# A minibinder against a Flavobacterium plasmid stabilization protein

Target, the plasmid stabilization protein from Flavobacterium: MRYNFYFSPLAEKKLIQLLNYLIEEWSVKVKDNFKQILDEKLDQVSLYPYSCIKSTDFFNLYLCIVTKQTSFLYRIKNDEIEVVTVFDNRSSFKSITKEIRKYYGRI

Starting binder: MSYKEAKELLKDPSKMTKDQKSDFASKLKKVAKKSKLSKDARKKAYKLISLLKAGKEEYNEEIEEIIAQLVLGGYKKIFEKALELFAKSQ

Folding the sequences together gives this model.
Amino acid sequence: MRYNFYFSPLAEKKLIQLLNYLIEEWSVKVKDNFKQILDEKLDQVSLYPYSCIKSTDFFNLYLCIVTKQTSFLYRIKNDEIEVVTVFDNRSSFKSITKEIRKYYGRI
Amino acid sequence: MSYKEAKELLKDPSKMTKDQKSDFASKLKKVAKKSKLSKDARKKAYKLISLLKAGKEEYNEEIEEIIAQLVLGGYKKIFEKALELFAKSQ
């Protein structure tokens, strides 16, 4: 059984920013290799949505490590996967929380 | 040469002369010797150095691929350090 997935507006924005950064700072080849790794991880999560690390910092979120520098957070609801955000692994919990609050209007 | 100009050359190895590739390879080798690299990363780095020193255009795609693997593998700092040395020497 395979879960459908989608990117939140925040996650989409973060991904576009990252892909542009990789092109500008390194190369299209680096960006393409990252995208391939990301797609493989998303495919894995679609098949095994509970296989990733359950976040201790974010209620009902799971953490998927993509590369040494990048991870994404996702949640599972109604047999769907929502990618909540994409972030640099050096980001603080407070920074990630602040961005999530900004885009989700969270209380 | 500026660091920014050196970085643009590395993005597209077809723009580097054979002498520039050899010089960059020498700088990368110095940095790699002083760096903590995994066994796999060290093997990739020395393969890359070998391809750069050979300087053949037919290797440019493989050069780009190995750079991407090392950058995404957490080793972008070896390239940043090597670029600094290379830019200074040019």

All structures were predicted, and every effect was judged by comparing computed interfaces rather than by measurement.

## Asp19Ser

The first swap, Asp19Ser, was predicted to be neutral, so the starting binder remained the incumbent, the best design so far. Position 19, in the binder's second helix, made no persistent contact with the target as either aspartate or serine. Its negative charge appeared to be dispensable.

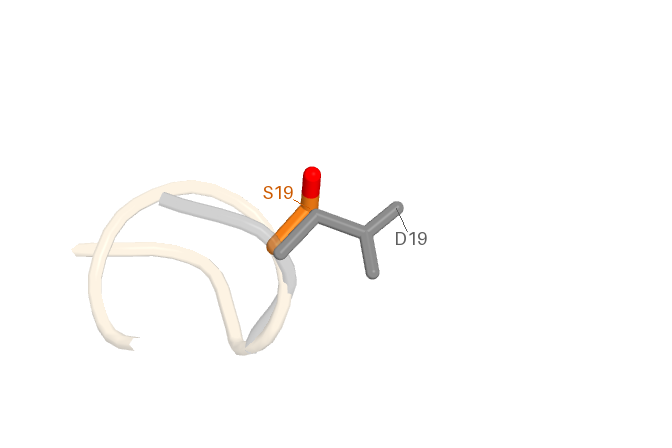
Asp19Ser, with the old side chain in gray and the new one in orange; target residues, blue in the close-ups, are here too distant to be drawn. The close-ups each come from a single predicted structure, whose polar contacts are dashed; some don't hold up in repeat predictions, and the text doesn't count them.

## Gly73Asn + Lys76Met

Predicted affinity decreased sharply with Gly73Asn + Lys76Met. In the incumbent, Gly73 of helix 4 grazed target Lys68, while Lys76 of helix 5 lay against target Trp26, near the like charge of target Arg90. The variant could not be placed reliably on the target, leaving no new contacts to interpret. Asparagine may have crowded a spot suited to glycine, but neither swap was tested alone.

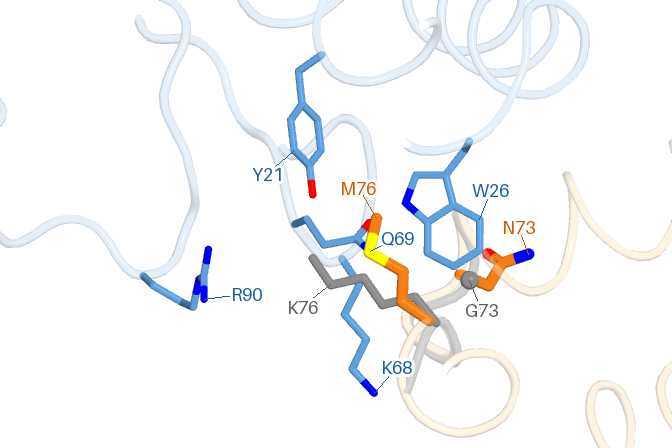
Gly73Asn + Lys76Met, with target Tyr21, Trp26, Lys68, Gln69 and Arg90.

## Leu72Trp

Leu72Trp, in helix 4, was predicted to be strongly deleterious. The leucine had nestled against Val30, Asn33 and Phe34 on a target helix, and with tryptophan no dependable binding mode emerged. Both side chains are hydrophobic, so the likely difficulty was shape: a broad, rigid indole may not fit where a branched aliphatic group does.

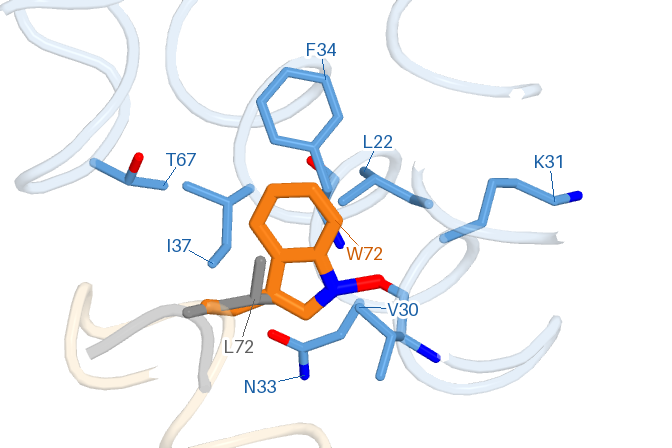
Leu72Trp among target residues including Val30, Asn33, Phe34 and Ile37.

## Asp19Glu + Glu65Asp

The conservative pair Asp19Glu + Glu65Asp decreased predicted affinity. Binder position 19 still had no lasting partner. In helix 4, Glu65 had packed against target Lys29, formed a salt bridge with it and hydrogen-bonded to target Asn33. Aspartate kept the packing and the hydrogen bond but lost the salt bridge. Being one methylene shorter, it plausibly could not reach the lysine's amino group, although the paired swaps left the cause unproven.

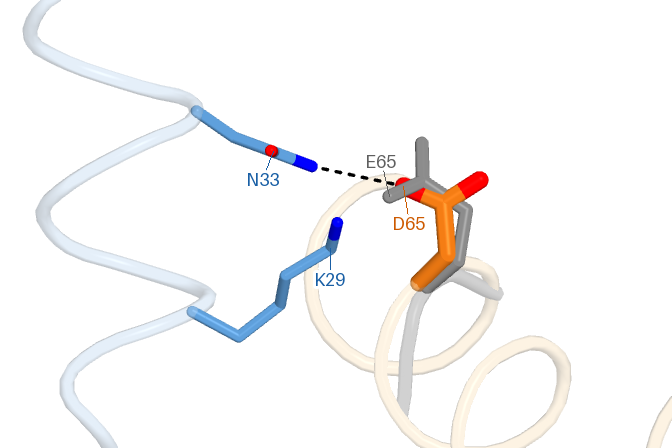
Glu65Asp beside target Lys29 and Asn33.

## Glu64Arg + Glu65Tyr

A large decrease in predicted affinity followed Glu64Arg + Glu65Tyr. Both helix 4 glutamates had been near target Lys29, Glu64 in glancing contact and Glu65 in a salt bridge. The variant's placement was uncertain. Removing two negative charges and adding a positive one probably made this stretch a poor partner for the lysine.

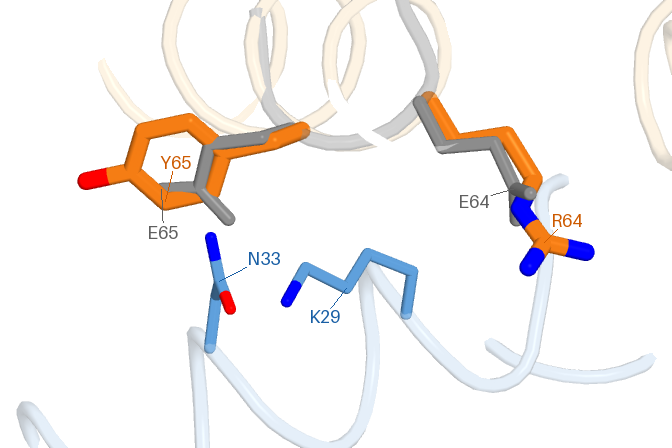
Glu64Arg + Glu65Tyr laid onto the incumbent's pose, with target Lys29 and Asn33.

## Glu64Gln + Val71Asn

Glu64Gln + Val71Asn was predicted to be highly deleterious. Binder Val71, in helix 4, had rested against target Trp26 and made a backbone hydrogen bond to target Gln69, whereas Glu64 had only brushed target Lys29. No trustworthy complex was obtained for the variant. A polar amide would be a poor substitute for valine against an aromatic ring, though the lost charge at 64 may also have mattered.

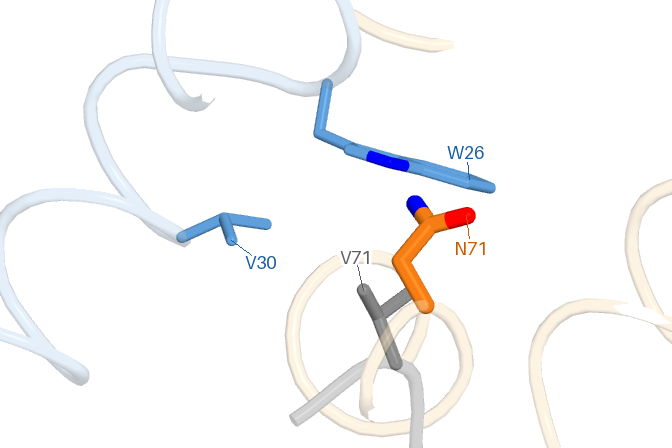
Val71Asn superimposed on the incumbent's pose, with target Trp26 and Val30.

## Gly73Tyr

With Gly73Tyr, predicted affinity decreased. The binder's glycine had lightly touched target Lys68, and tyrosine added only a marginal contact with target Ile37. The large ring thus gained little packing, but the contacts did not explain why it fared worse.

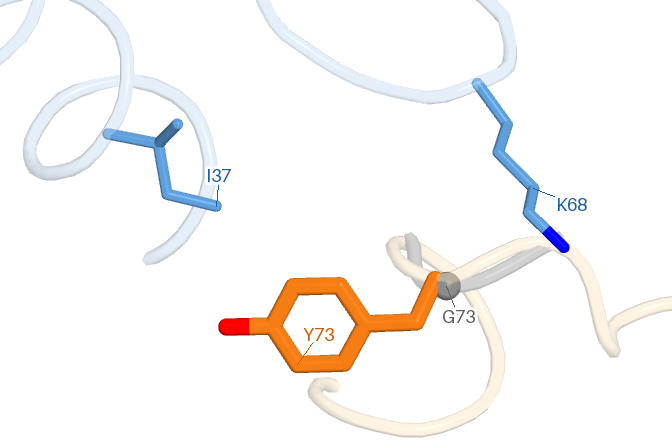
Gly73Tyr near target Ile37 and Lys68.

## Lys11Thr + Glu80Asp

This step, Lys11Thr + Glu80Asp, was predicted to be deleterious. From helix 1, Lys11 had donated a hydrogen bond to the backbone of target Glu24 and leaned on target Trp26; threonine retained only the Trp26 contact. In helix 5, Glu80 had also packed against Trp26, which aspartate scarcely reached. Each shorter side chain gave up an interaction, and either loss could have contributed.

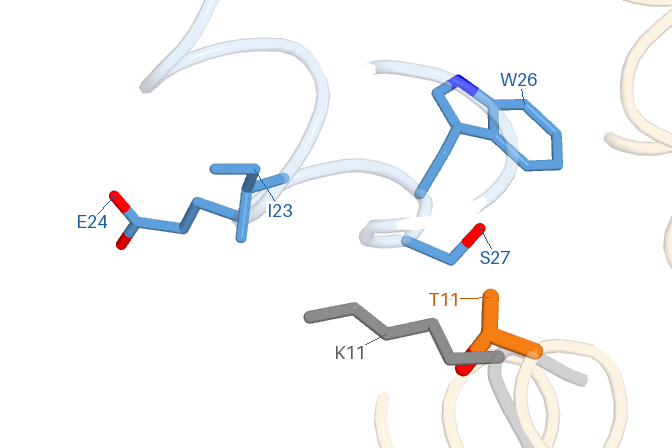
Lys11Thr with target Ile23, Glu24, Trp26 and Ser27.

## Lys11Trp

Lys11Trp caused a steep decrease in predicted affinity, and the binder no longer settled into a credible pose. Lysine offers a flexible hydrocarbon stem, suited to target Trp26, and a terminal donor, suited to the backbone of target Glu24. The bulky indole presumably could not do both jobs in the same space.

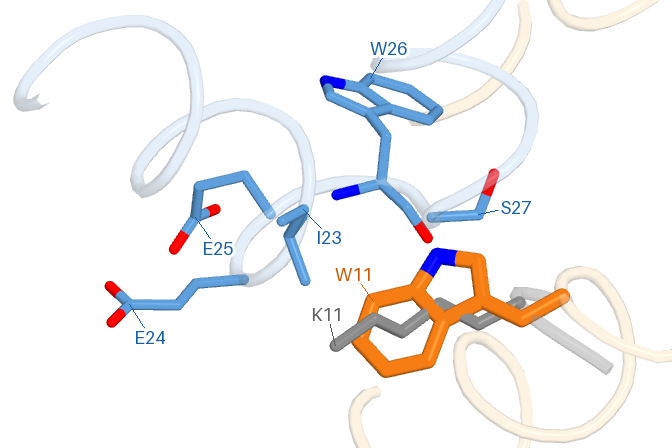
Lys11Trp beside the target segment from Ile23 to Ser27.

## Lys11Thr + Gly74Glu

The combination Lys11Thr + Gly74Glu was predicted to be severely deleterious. Gly74, in the loop between binder helices 4 and 5, had skimmed target Lys68 and Gln69, but the variant's contacts could not be assigned with confidence. Threonine may again have forfeited the hydrogen bond to target Glu24, and replacing glycine may have strained the loop. Their shares could not be separated.

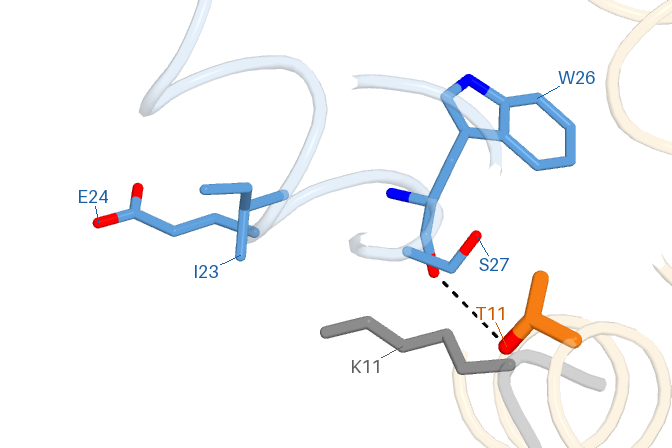
The Lys11Thr swap of this pair, with target Ile23, Glu24, Trp26 and Ser27.

## Lys7Val

Predicted affinity decreased greatly with Lys7Val. This helix 1 lysine had engaged target Glu25 through packing, a salt bridge and a hydrogen bond to its backbone. Valine, short and without a side-chain donor, merely brushed Glu24 and Glu25, which probably explained the loss. Elsewhere, binder Lys11 gained a hydrogen bond to the backbone of target Ile23, and binder Lys77 came near the like charge of target Arg90.

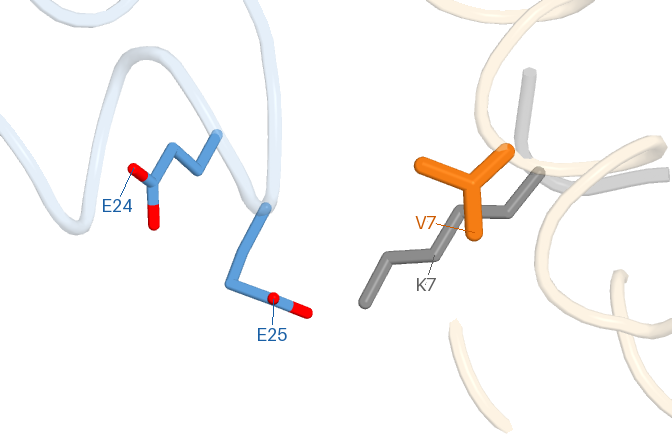
Lys7Val facing target Glu24 and Glu25.

## Glu80Asn

Glu80Asn was predicted to be deleterious. Packing between this binder position and target Trp26 dwindled to a faint touch, as it had with aspartate. Since both the charged and the uncharged short residue lost that packing, length seemed to be what they lacked.

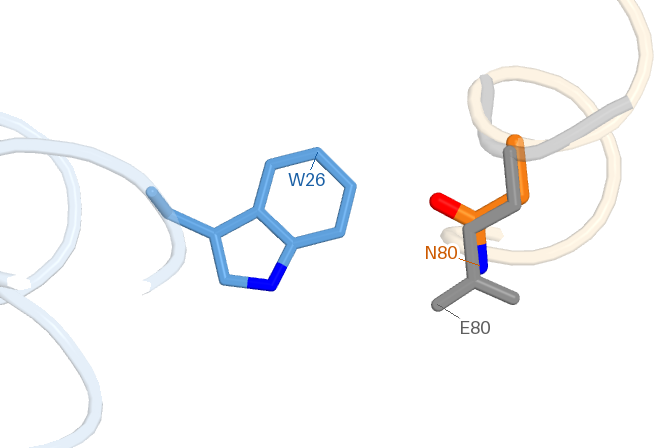
Glu80Asn next to target Trp26.

## Lys7Gln + Asp19Lys

Predicted affinity increased with Lys7Gln + Asp19Lys, and the variant became the incumbent. Gln7 gave up the salt bridge and packing with target Glu25, but preserved the hydrogen bond to its backbone and added one to its side chain. Set beside the valine result, this suggested that position 7 needed a donor with enough reach more than a positive charge. Binder Lys19 had no stable target contact, yet an indirect contribution could not be excluded.

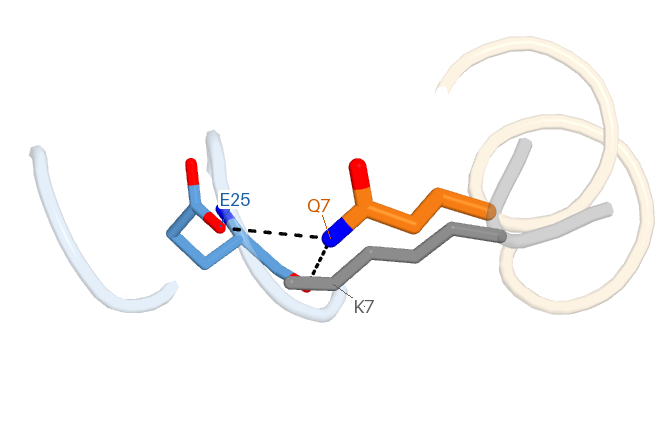
Lys7Gln facing target Glu25.

## Lys76Pro

Lys76Pro was predicted to be beneficial and was carried forward. In the incumbent, Lys76 had hydrogen-bonded to target Tyr21 and packed against target Trp26, but also sat close to target Arg90. Proline kept the Trp26 contact while shedding both the hydrogen bond and the like-charge pairing. Relief of repulsion may have outweighed the lost bond, and proline's rigid ring is often well tolerated near the start of a helix. Methionine had also removed the charge, but its pairing with Gly73Asn obscured its own effect.

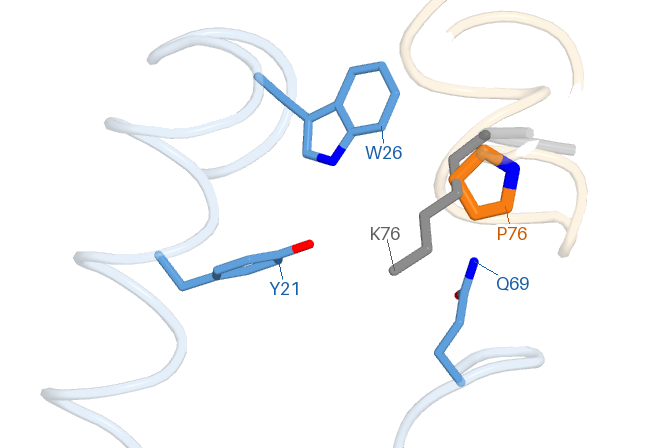
Lys76Pro with target Tyr21, Trp26 and Gln69.

## Lys11Asn + Leu72Asn

Lys11Asn + Leu72Asn brought a large decrease in predicted affinity. Asn11 still lay against target Trp26 and Ser27, but bonded to the backbone of Trp26 instead of Glu24. Asn72 kept contact with target Phe34 and exchanged the rest of leucine's packing for hydrogen bonds to the Val30 backbone and to Asn33.

Nearby, binder Glu64 and Ala68 gained packing against target Lys29, while Glu65 lost its hydrogen bond to target Asn33. Polar groups must shed water to enter an interface, so the new bonds may have been poor compensation for leucine's nonpolar surface. The change at position 11 could also have been costly.

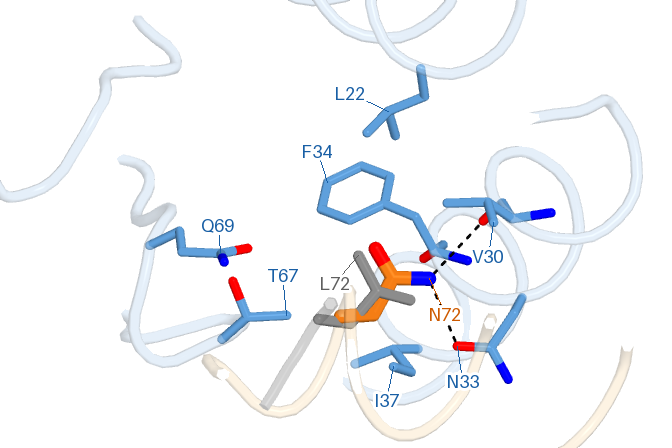
Leu72Asn among target residues including Val30, Asn33 and Phe34.

## Glu64Trp

The single swap Glu64Trp was predicted to be strongly deleterious. The binder's glutamate had made only slight contact with target Lys29, yet the tryptophan variant had no reliable docking arrangement. So small a contact did not account for the result; added bulk and lost electrostatic attraction were both possible causes.

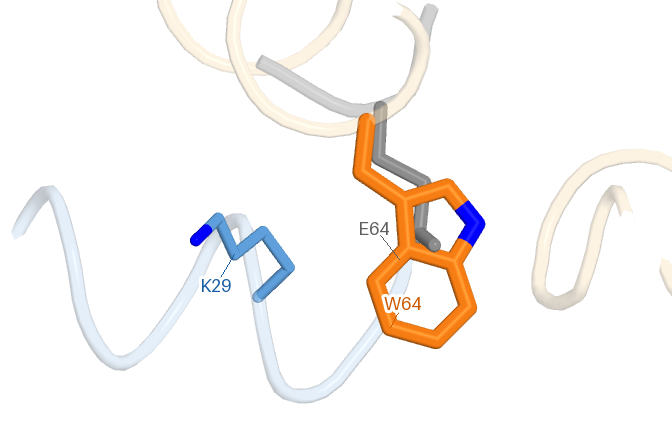
Glu64Trp near target Lys29.

## Gly73Gln + Glu80Trp

After Gly73Gln + Glu80Trp, predicted affinity decreased steeply. Gln73, like glycine, only grazed target Lys68. Trp80 maintained packing against target Trp26 and added both packing and a hydrogen bond with target Glu25. These apparent gains left the outcome unexplained, although every variant that replaced Gly73 had fared poorly.

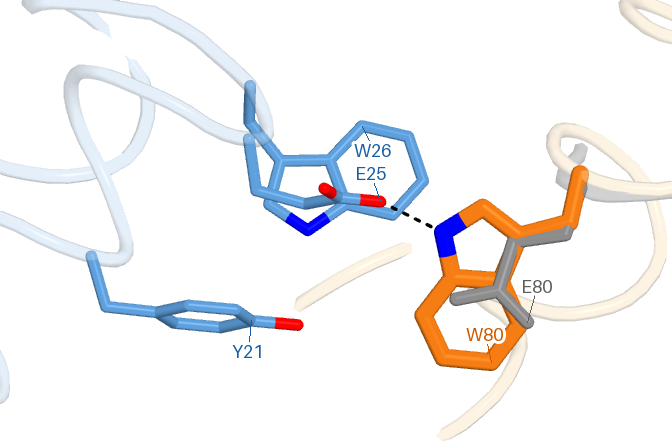
Glu80Trp with target Tyr21, Glu25 and Trp26.

## Ala68Ser

Ala68Ser left predicted affinity essentially unchanged and was not retained. In helix 4, alanine had fitted against target Val30 and Asn33. Serine kept the first contact and turned the second into a hydrogen bond, apparently an even trade between two small side chains.

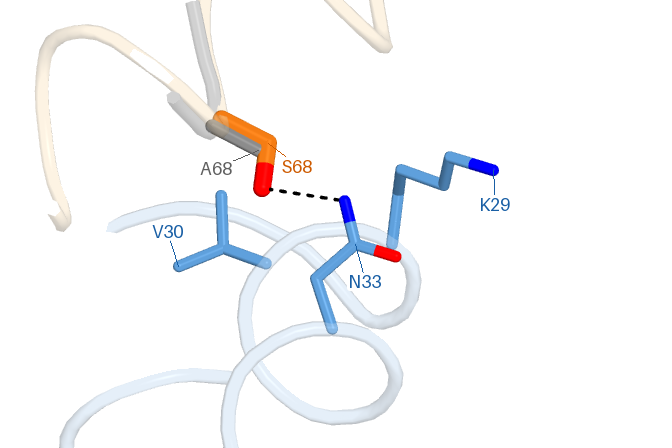
Ala68Ser beside target Lys29, Val30 and Asn33.

## Ala32Val + Glu80Arg

Ala32Val + Glu80Arg increased predicted affinity, and both swaps were kept. Position 32, in binder helix 2, had no consistent target contact before or after. Arg80 preserved the packing against target Trp26 while adding a hydrogen bond to target Tyr21 and a salt bridge with target Glu25. Its long stem and positive tip offered the likelier explanation, although an effect of Val32 was not ruled out.

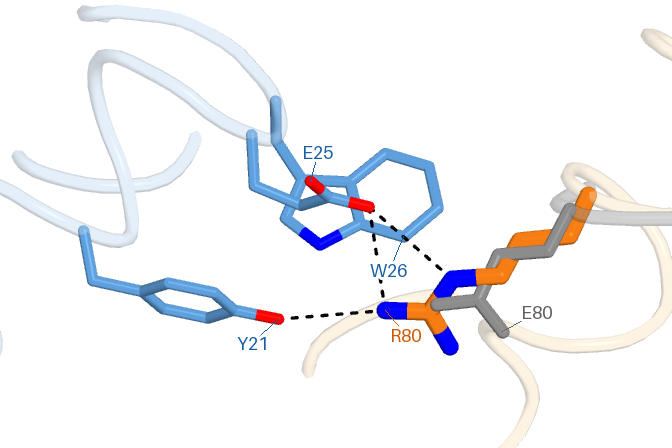
Glu80Arg with target Tyr21, Glu25 and Trp26.

## The final design

The best design carried Lys7Gln + Asp19Lys + Ala32Val + Lys76Pro + Glu80Arg. Its predicted affinity was far higher than that of the starting binder, and its interface was modelled with confidence.

Final binder: MSYKEAQELLKDPSKMTKKQKSDFASKLKKVVKKSKLSKDARKKAYKLISLLKAGKEEYNEEIEEIIAQLVLGGYPKIFRKALELFAKSQ

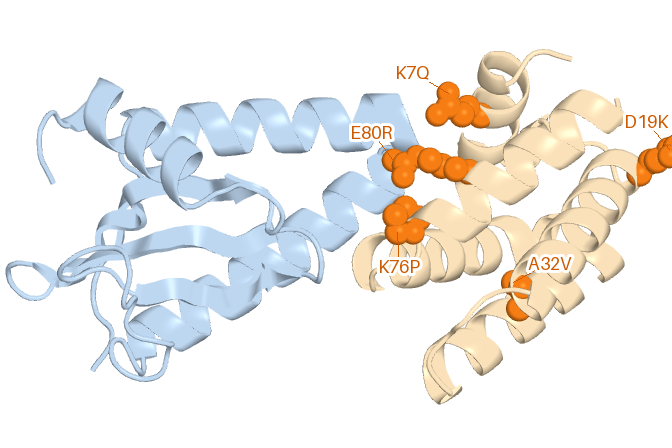
The final complex, with the target in pale blue, the binder in pale orange and the side chains that differ from the start as orange spheres.

## What this target wants from a binder

The predictions favored packing around target Trp26, supplied by binder Lys11, Val71, Pro76, Phe79 and Arg80. Beside it, they favored long polar side chains: Gln7 and Lys11 donated hydrogen bonds to the backbones of target Glu25 and Glu24, respectively, and Arg80 reached target Tyr21 and the Glu25 carboxylate. At position 76, near target Arg90, proline was preferred to lysine.

Along the target helix bearing Lys29, Val30, Asn33 and Phe34, the favored binder had leucine at 72, a small residue at 68, and glutamates at 64 and 65, the latter long enough to form a salt bridge with Lys29.

The predictions disfavored tryptophan at binder positions 11, 64 and 72, valine at 7, shorter side chains at 80, and replacement of Gly73. Paired swaps also cautioned, less directly, against asparagine at 71 or 72, shortening residue 11 or 65, and replacing Gly74. Extra contacts alone did not ensure higher predicted affinity; the better designs kept the packing on target Trp26, Val30 and Phe34 and the hydrogen bonds to the target's backbone.